Side-chain requirements for a minibinder against a PIN family toxin

The target was the PIN family toxin component of a toxin-antitoxin system. The site was a largely helical surface, with a hydrophobic patch rich in leucine and valine beside a charged edge.

Target sequence: MRIVLDTNAVVSALVWGGTPFKLVQAAVDGDLVLCTSPALLTELREVLTRGHLASRLEQRRSSVEEALLLYGALTIAVSPLSVPRVVPSDAEDDHVIAAAVAAEAVFLVSGDRHLLALGNHQGVRIVTPAEAVRLIAVG

Starting 68-residue minibinder: NEKEREVARAILRFKILLGGNPTEEELEYFADYFSEKIKDPDVSDEFRRVLIVARDRVLEALEKRRAQ

Predicted complex (target, then binder):
């Protein structure tokens, strides 16, 4: 099962240990495959280098470079051929949708209302982190 | 690459383990694993630096556990 996390979900997982971290743990355990793209990794680097997030990682004896390296290596990178306009009010959401489509992901995990409003796009279900955790924790 | 994904999974697994109560055997496994991967020529210099940090962290945890 392949899934894509939006940047805010990744930050929640890596910096704060929020609900999306359970999806990272599942990928570490081999229960699912996390996918990303060069554009999403670039955005993740830009967000993590903000002073308060970088400082939080240092407090946990980690670093922005360590977090990027481990997440980048844990994930499978796909390279979308194009980034079609799908979310009229938020061009940045178009990059995560393009990655999810290129990866043939089952889920695109986001808390963003614009993405969630799409519901399903080209076979990709758009769900919250809590929904994704429930859906993979069938048992 | 696939080798670096495997190493990333190991490092992340070790970091998760540190949040709990790892056994000495588990810590020794990671110490041996990281020490071996540091020598692997197929691992990038960036990854090797992270592996060295991870090895030092597991050795620190072993020392703390053995002092109990």

All structures and binding outcomes described here were predicted by computation, not measured. Initially, binder helix 1 lay across target Phe21, Val28, Leu70, Ala73 and Leu74 and reached Glu66, while helix 3 met target Arg61, Glu66, Leu69 and Ala73. Every substitution was made in the binder, and each mutant was compared with its parent, the best design up to that point.

1. Of the parent and the R9K mutant, the better predicted binder was the mutant. In helix 1, Arg9 had hydrogen-bonded to the backbone of target Val28, whereas lysine lay against target Val28 and Leu74. Its flexible hydrocarbon stem may have suited this patch, although binder Ala8 and Leu12 lost contact with target Ala73 and Leu74, respectively. R9K was carried forward.

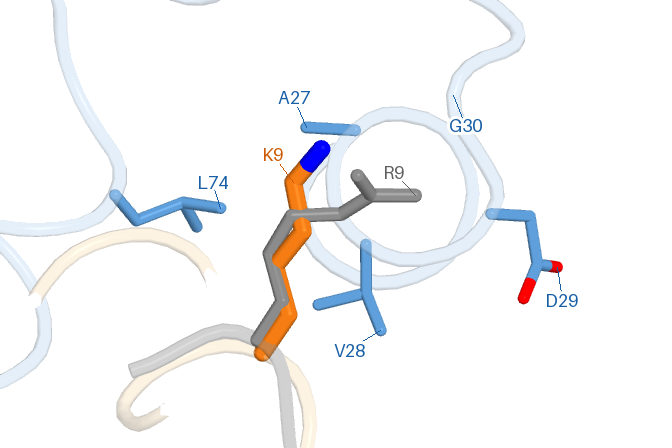
R9K near target Val28 and Leu74, with the old side chain gray, the new one orange and target residues blue. Throughout, dashed lines are the polar contacts of just the one model drawn; the discussion ignores those that don't recur across predictions.

2. The K15M mutant's predicted affinity fell far below the parent's. Lys15 in helix 1 had formed a salt bridge with target Glu66, while methionine only grazed target Glu66 and Leu70. Methionine is similar in length but neutral, so the charge probably mattered. Lys15 was retained.

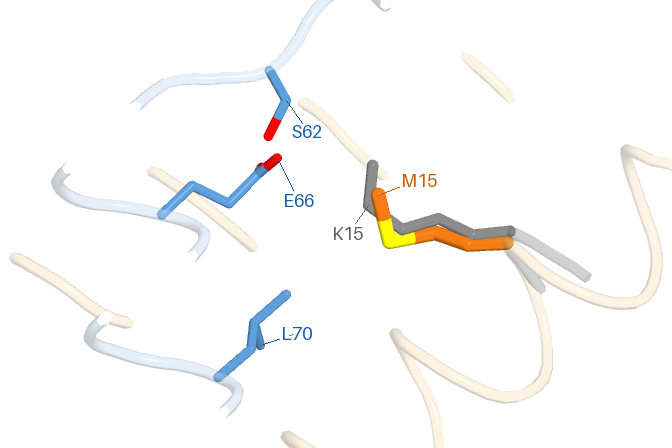
K15M beside target Ser62, Glu66 and Leu70.

3. Combining E4L, R13L and F47K seemed to hurt predicted binding severely. In the parent, Glu4 had skimmed target Ala73, Arg13 had hydrogen-bonded to target Val28, and Phe47 had covered target Leu69 and Ala73. The mutant could not be placed reliably on the target and was discarded, leaving the individual effects unresolved.

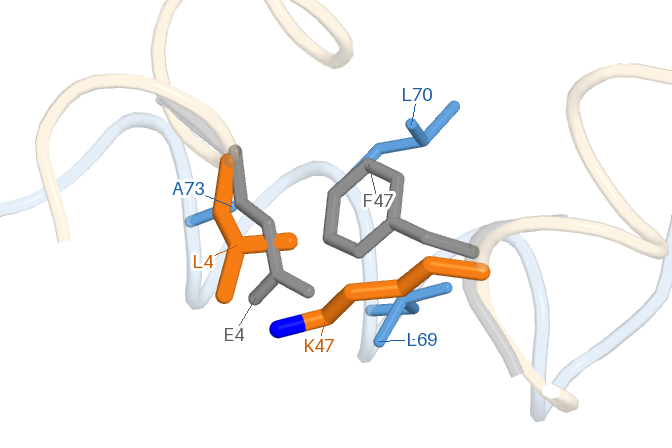
F47K and E4L laid onto the parent's pose, near target Leu69, Leu70 and Ala73.

4. For L12Y, the prediction was improved binding. Leu12 in helix 1 had touched target Val28 and Leu70. Tyrosine kept both, reached target Val24 and Leu74, and hydrogen-bonded to the backbone of target Tyr71. Its ring plausibly filled the patch more completely while its hydroxyl found a polar partner. Binder Arg5 also gained a hydrogen bond to the backbone of target Ala73. This mutant became the parent.

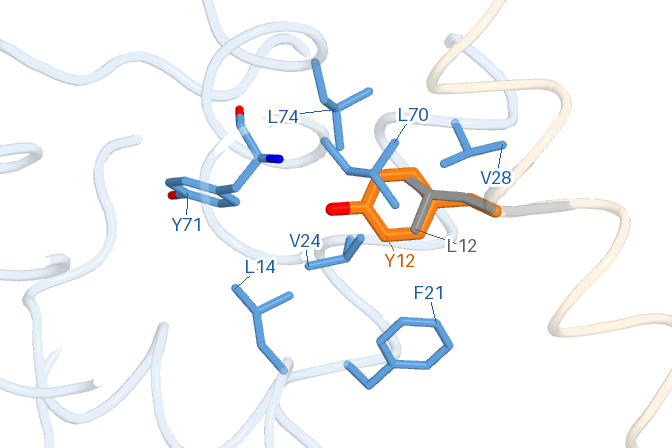
L12Y among target Val24, Val28, Leu70, Tyr71 and Leu74.

5. The A8S mutant's affinity was estimated to be much lower than the parent's. Ala8 in helix 1 had rested on target Leu70, but the binder shifted and serine only brushed target Glu65. Binder Arg5 lost its hydrogen bond, and Val50 left target Leu69. A hydroxyl may have been hard to accommodate in this particular parent, which was kept.

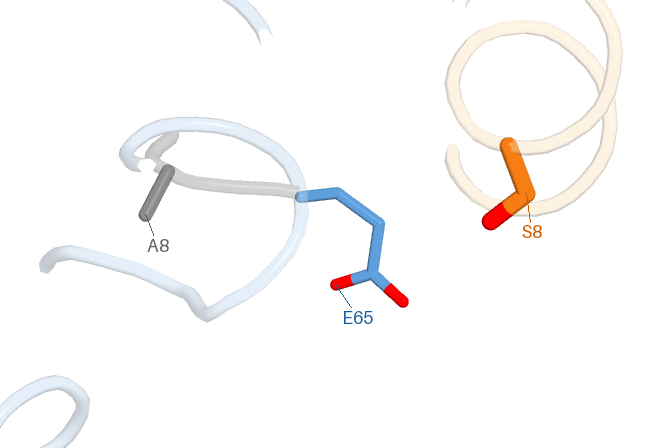
A8S near target Glu65, with the parent laid onto the new pose.

6. Between the parent and the K9L mutant, the prediction favored the parent by a wide margin. Lys9 had lain against target Val28 and Leu74, whereas leucine found no lasting partner and the binder sat differently. Hydrophobicity alone thus appeared insufficient here, and lysine, with its longer reach and charged tip, was retained.

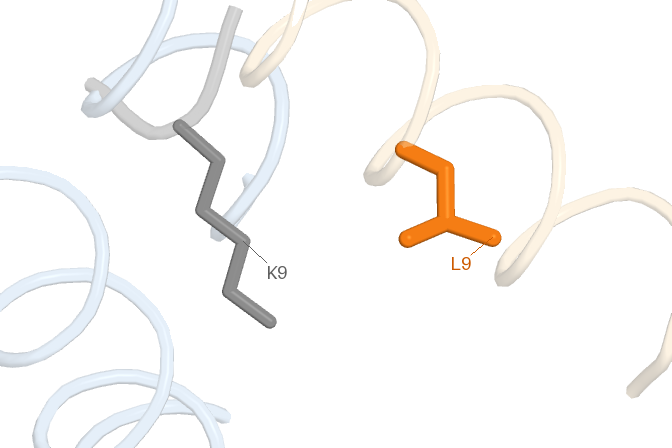
K9L with the parent laid onto the new pose and no target residue near enough to draw.

7. With E4A, A8V and K15M together, computed affinity sank far below the parent's. Ala4 lost a marginal contact with target Ala73, while Val8 spread from target Leu70 onto Ala73 and Leu74. Met15 gave up the salt bridge to target Glu66, and binder Arg5 and Lys9 lost target Ala73 and Leu74, respectively. K15M had been damaging alone and may have sufficed, so valine's effect remained unknown. None was kept.

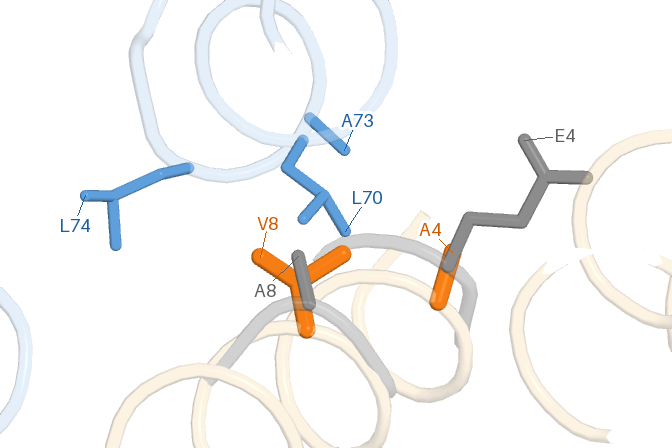
A8V and E4A near target Leu70, Ala73 and Leu74.

8. The Y12E substitution appeared to weaken modelled binding greatly. The ring contacts of Tyr12 and its bond to target Tyr71 vanished, and glutamate made no stable contact in the altered pose. Burying a carboxylate among hydrophobic side chains would probably be costly. Tyr12 stayed.

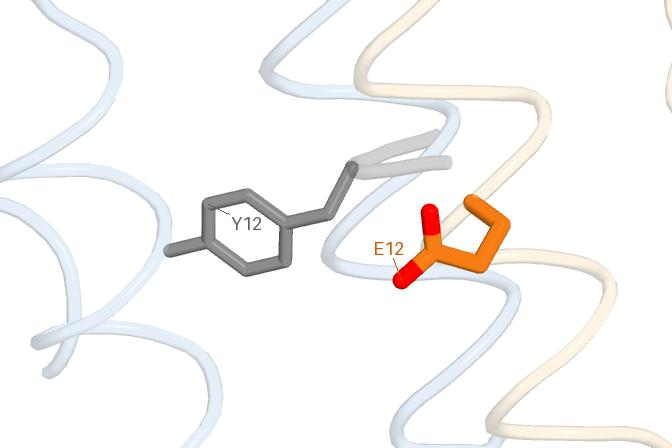
Y12E with the parent laid onto the new pose and no target residue within drawing range.

9. The predicted result of R5D, I16L and E60R was much poorer binding. Binder Arg5 had contacted target Ala73 and Leu74, Ile16 had met target Phe21 and Gln25, and Glu60 had paired with target Arg61. The binder moved, and none of the replacements engaged the target steadily. Arg60 may have been repelled by target Arg61, but no substitution was isolated. All were dropped.

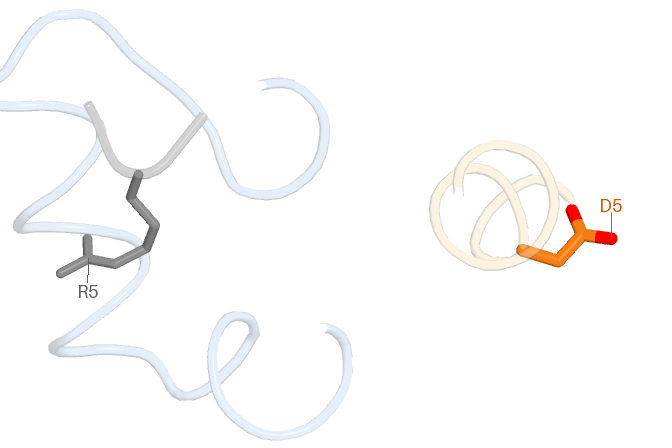
R5D with the parent laid onto the new pose and no target residue close enough to show.

10. For the K9Q, I11V and E60A mutant, estimated affinity was far lower than the parent's. No dependable arrangement of the complex emerged. The substitutions neutralized Lys9 beside target Val28, shortened Ile11 over target Leu70 and removed the acidic partner of target Arg61. Either charge loss could have contributed, and the parent was kept.

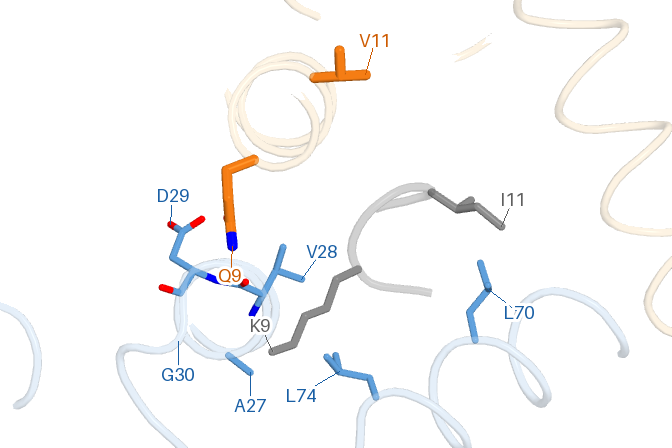
K9Q and I11V laid onto the parent's pose, near target Val28, Leu70 and Leu74.

11. Of the parent and the E4W mutant, neither was predicted to bind better. Like glutamate, tryptophan near the start of helix 1 only skimmed target Ala73, although binder Arg5 gained a hydrogen bond to the backbone of target Leu74. The position seemed too peripheral to bury a large ring, and Glu4 remained.

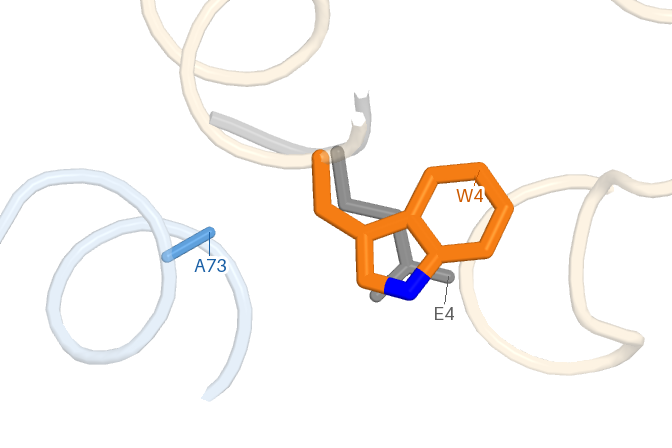
E4W beside target Ala73.

12. The R13T mutant's expected affinity dropped far below the parent's. Arg13 in helix 1 had leaned on target Val28 and hydrogen-bonded to its backbone. Threonine, probably too short to do either, made no persistent contact. The binder shifted, and its Arg5 lost the bond to target Ala73. Arg13 was retained.

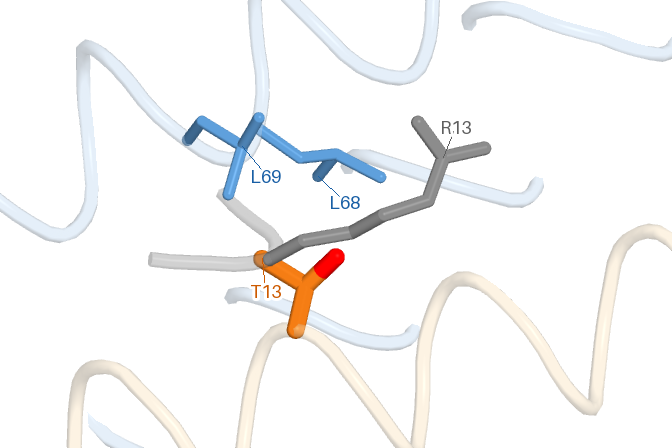
R13T near target Leu68 and Leu69, with the parent laid onto the new pose.

13. Together, E46A, V53K and A54Y seemed to help predicted binding. In helix 3, Val53 and Ala54 had lacked steady partners. Lys53 now formed a salt bridge with target Glu66 and hydrogen-bonded to the backbone of target Arg61, while Tyr54 lay against and hydrogen-bonded to the same glutamate. Ala46 preserved the contact with target Leu69, which binder Val50 lost, and binder Arg5 moved its backbone bond from target Ala73 to Leu74. Longer polar side chains plausibly secured the charged edge, although no substitution was tested alone. All three were carried forward.

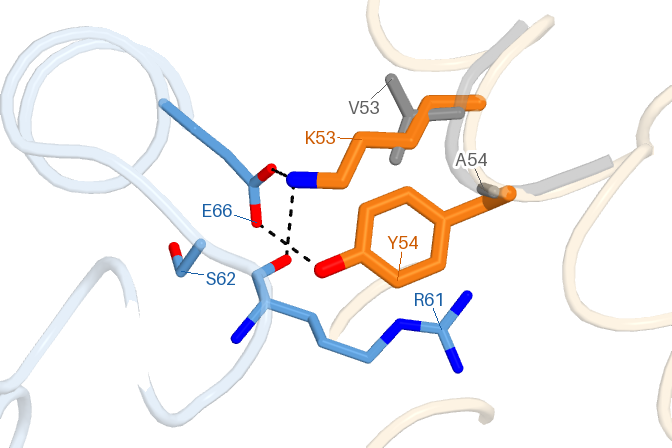
V53K and A54Y beside target Arg61, Ser62 and Glu66.

14. For Y12Q, R13E and K53A, the computed outcome was far poorer binding. In a different pose, Gln12 touched target Ala73, Glu13 had no stable partner, and Ala53 met target Val28. Losing the aromatic ring, the arginine's bond to target Val28 and the lysine's bridge to target Glu66 probably loosened both helices. The mutant was discarded.

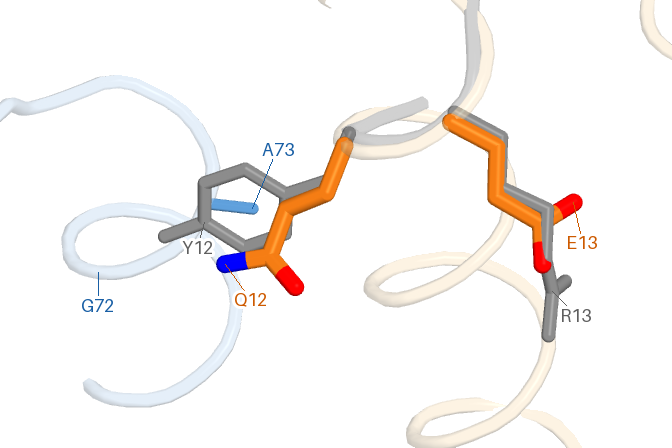
Y12Q and R13E near target Gly72 and Ala73, with the parent laid onto the new pose.

15. The F47K mutant's affinity was estimated to be lower than the parent's. Phe47 in helix 3 had covered target Leu69, Leu70 and Ala73, of which lysine merely grazed Leu69. Binder Ala46 lost that leucine, and binder Ala8 exchanged target Leu70 for Ala73. A narrow, charged chain was apparently a poor replacement for a broad hydrophobic ring, and Phe47 stayed.

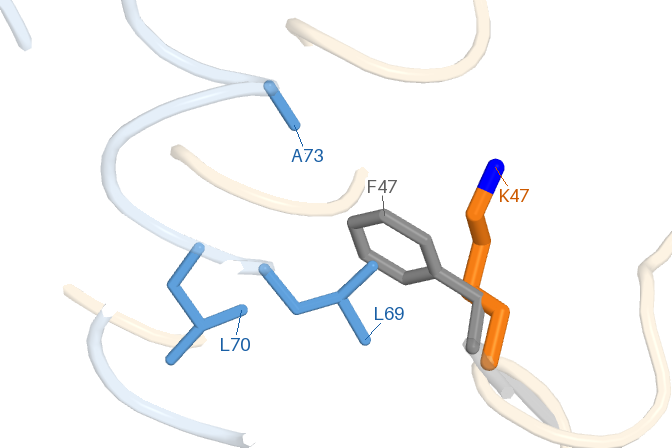
F47K near target Leu69, Leu70 and Ala73.

16. Between the parent and the I11V mutant, the prediction favored neither. Both side chains reached target Leu70 from helix 1, suggesting that isoleucine's extra carbon was dispensable. The parent was kept.

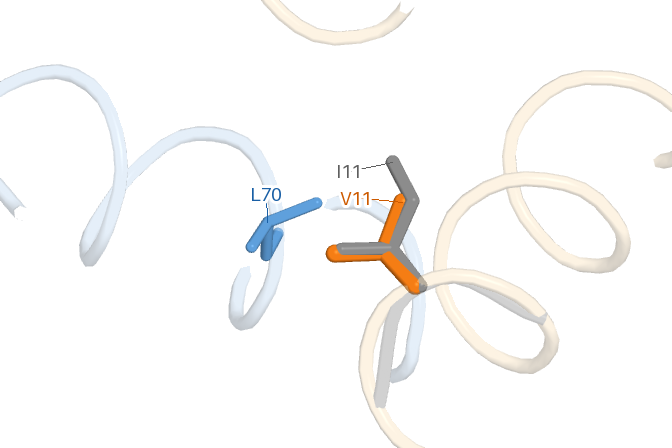
I11V beside target Leu70.

17. The A8S mutant's predicted affinity stayed about level with the parent's. Serine kept alanine's contact with target Leu70, hydrogen-bonded to its backbone and touched target Ala73, while binder Tyr12 reached target Leu14. A8S had been very damaging in mutant 5, so the intervening helix 3 substitutions may have steadied the pose enough to accommodate the hydroxyl. Ala8 was retained.

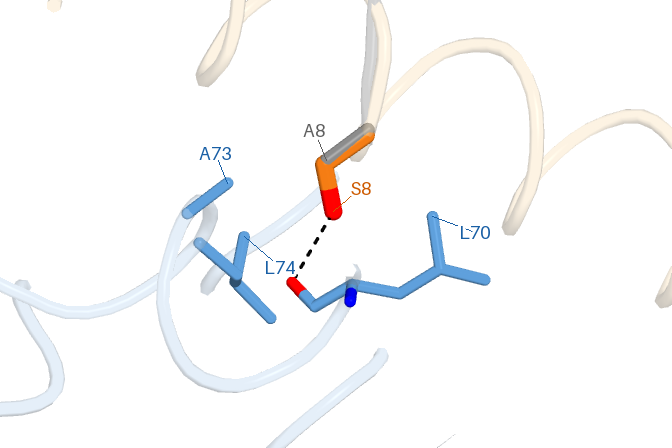
A8S near target Leu70, Ala73 and Leu74.

The best design overall was mutant 13, which carried R9K, L12Y, E46A, V53K and A54Y. It was predicted to bind far better than the starting design, through a confidently modelled interface.

Final sequence: NEKEREVAKAIYRFKILLGGNPTEEELEYFADYFSEKIKDPDVSDAFRRVLIKYRDRVLEALEKRRAQ

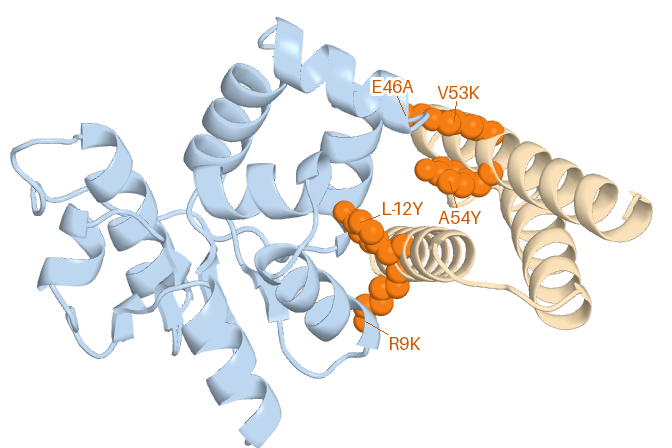
The final complex, with the target pale blue, the binder pale orange and side chains that differ from the start as orange spheres.

On the target's hydrophobic patch, the predictions favored aromatic binder residues: Tyr12, whose hydroxyl also reached the target backbone, and Phe47. Long, basic side chains were preferred beside target Val28, namely Lys9 and Arg13. Binder Arg5, Ile16, a small residue at position 8 and isoleucine or valine at position 11 completed this face. At the charged edge, the favored design surrounded target Glu66 with Lys15, Lys53 and Tyr54, and paired its Glu60 with target Arg61, although only Lys15 was tested alone.

The predictions argued against an acid at binder position 12, lysine at 47, leucine at 9, a short side chain at 13 and loss of the positive charge at 15. Extra bulk at position 4 offered no predicted gain, and serine at position 8 was tolerated only in the design whose helix 3 engaged the charged edge more fully.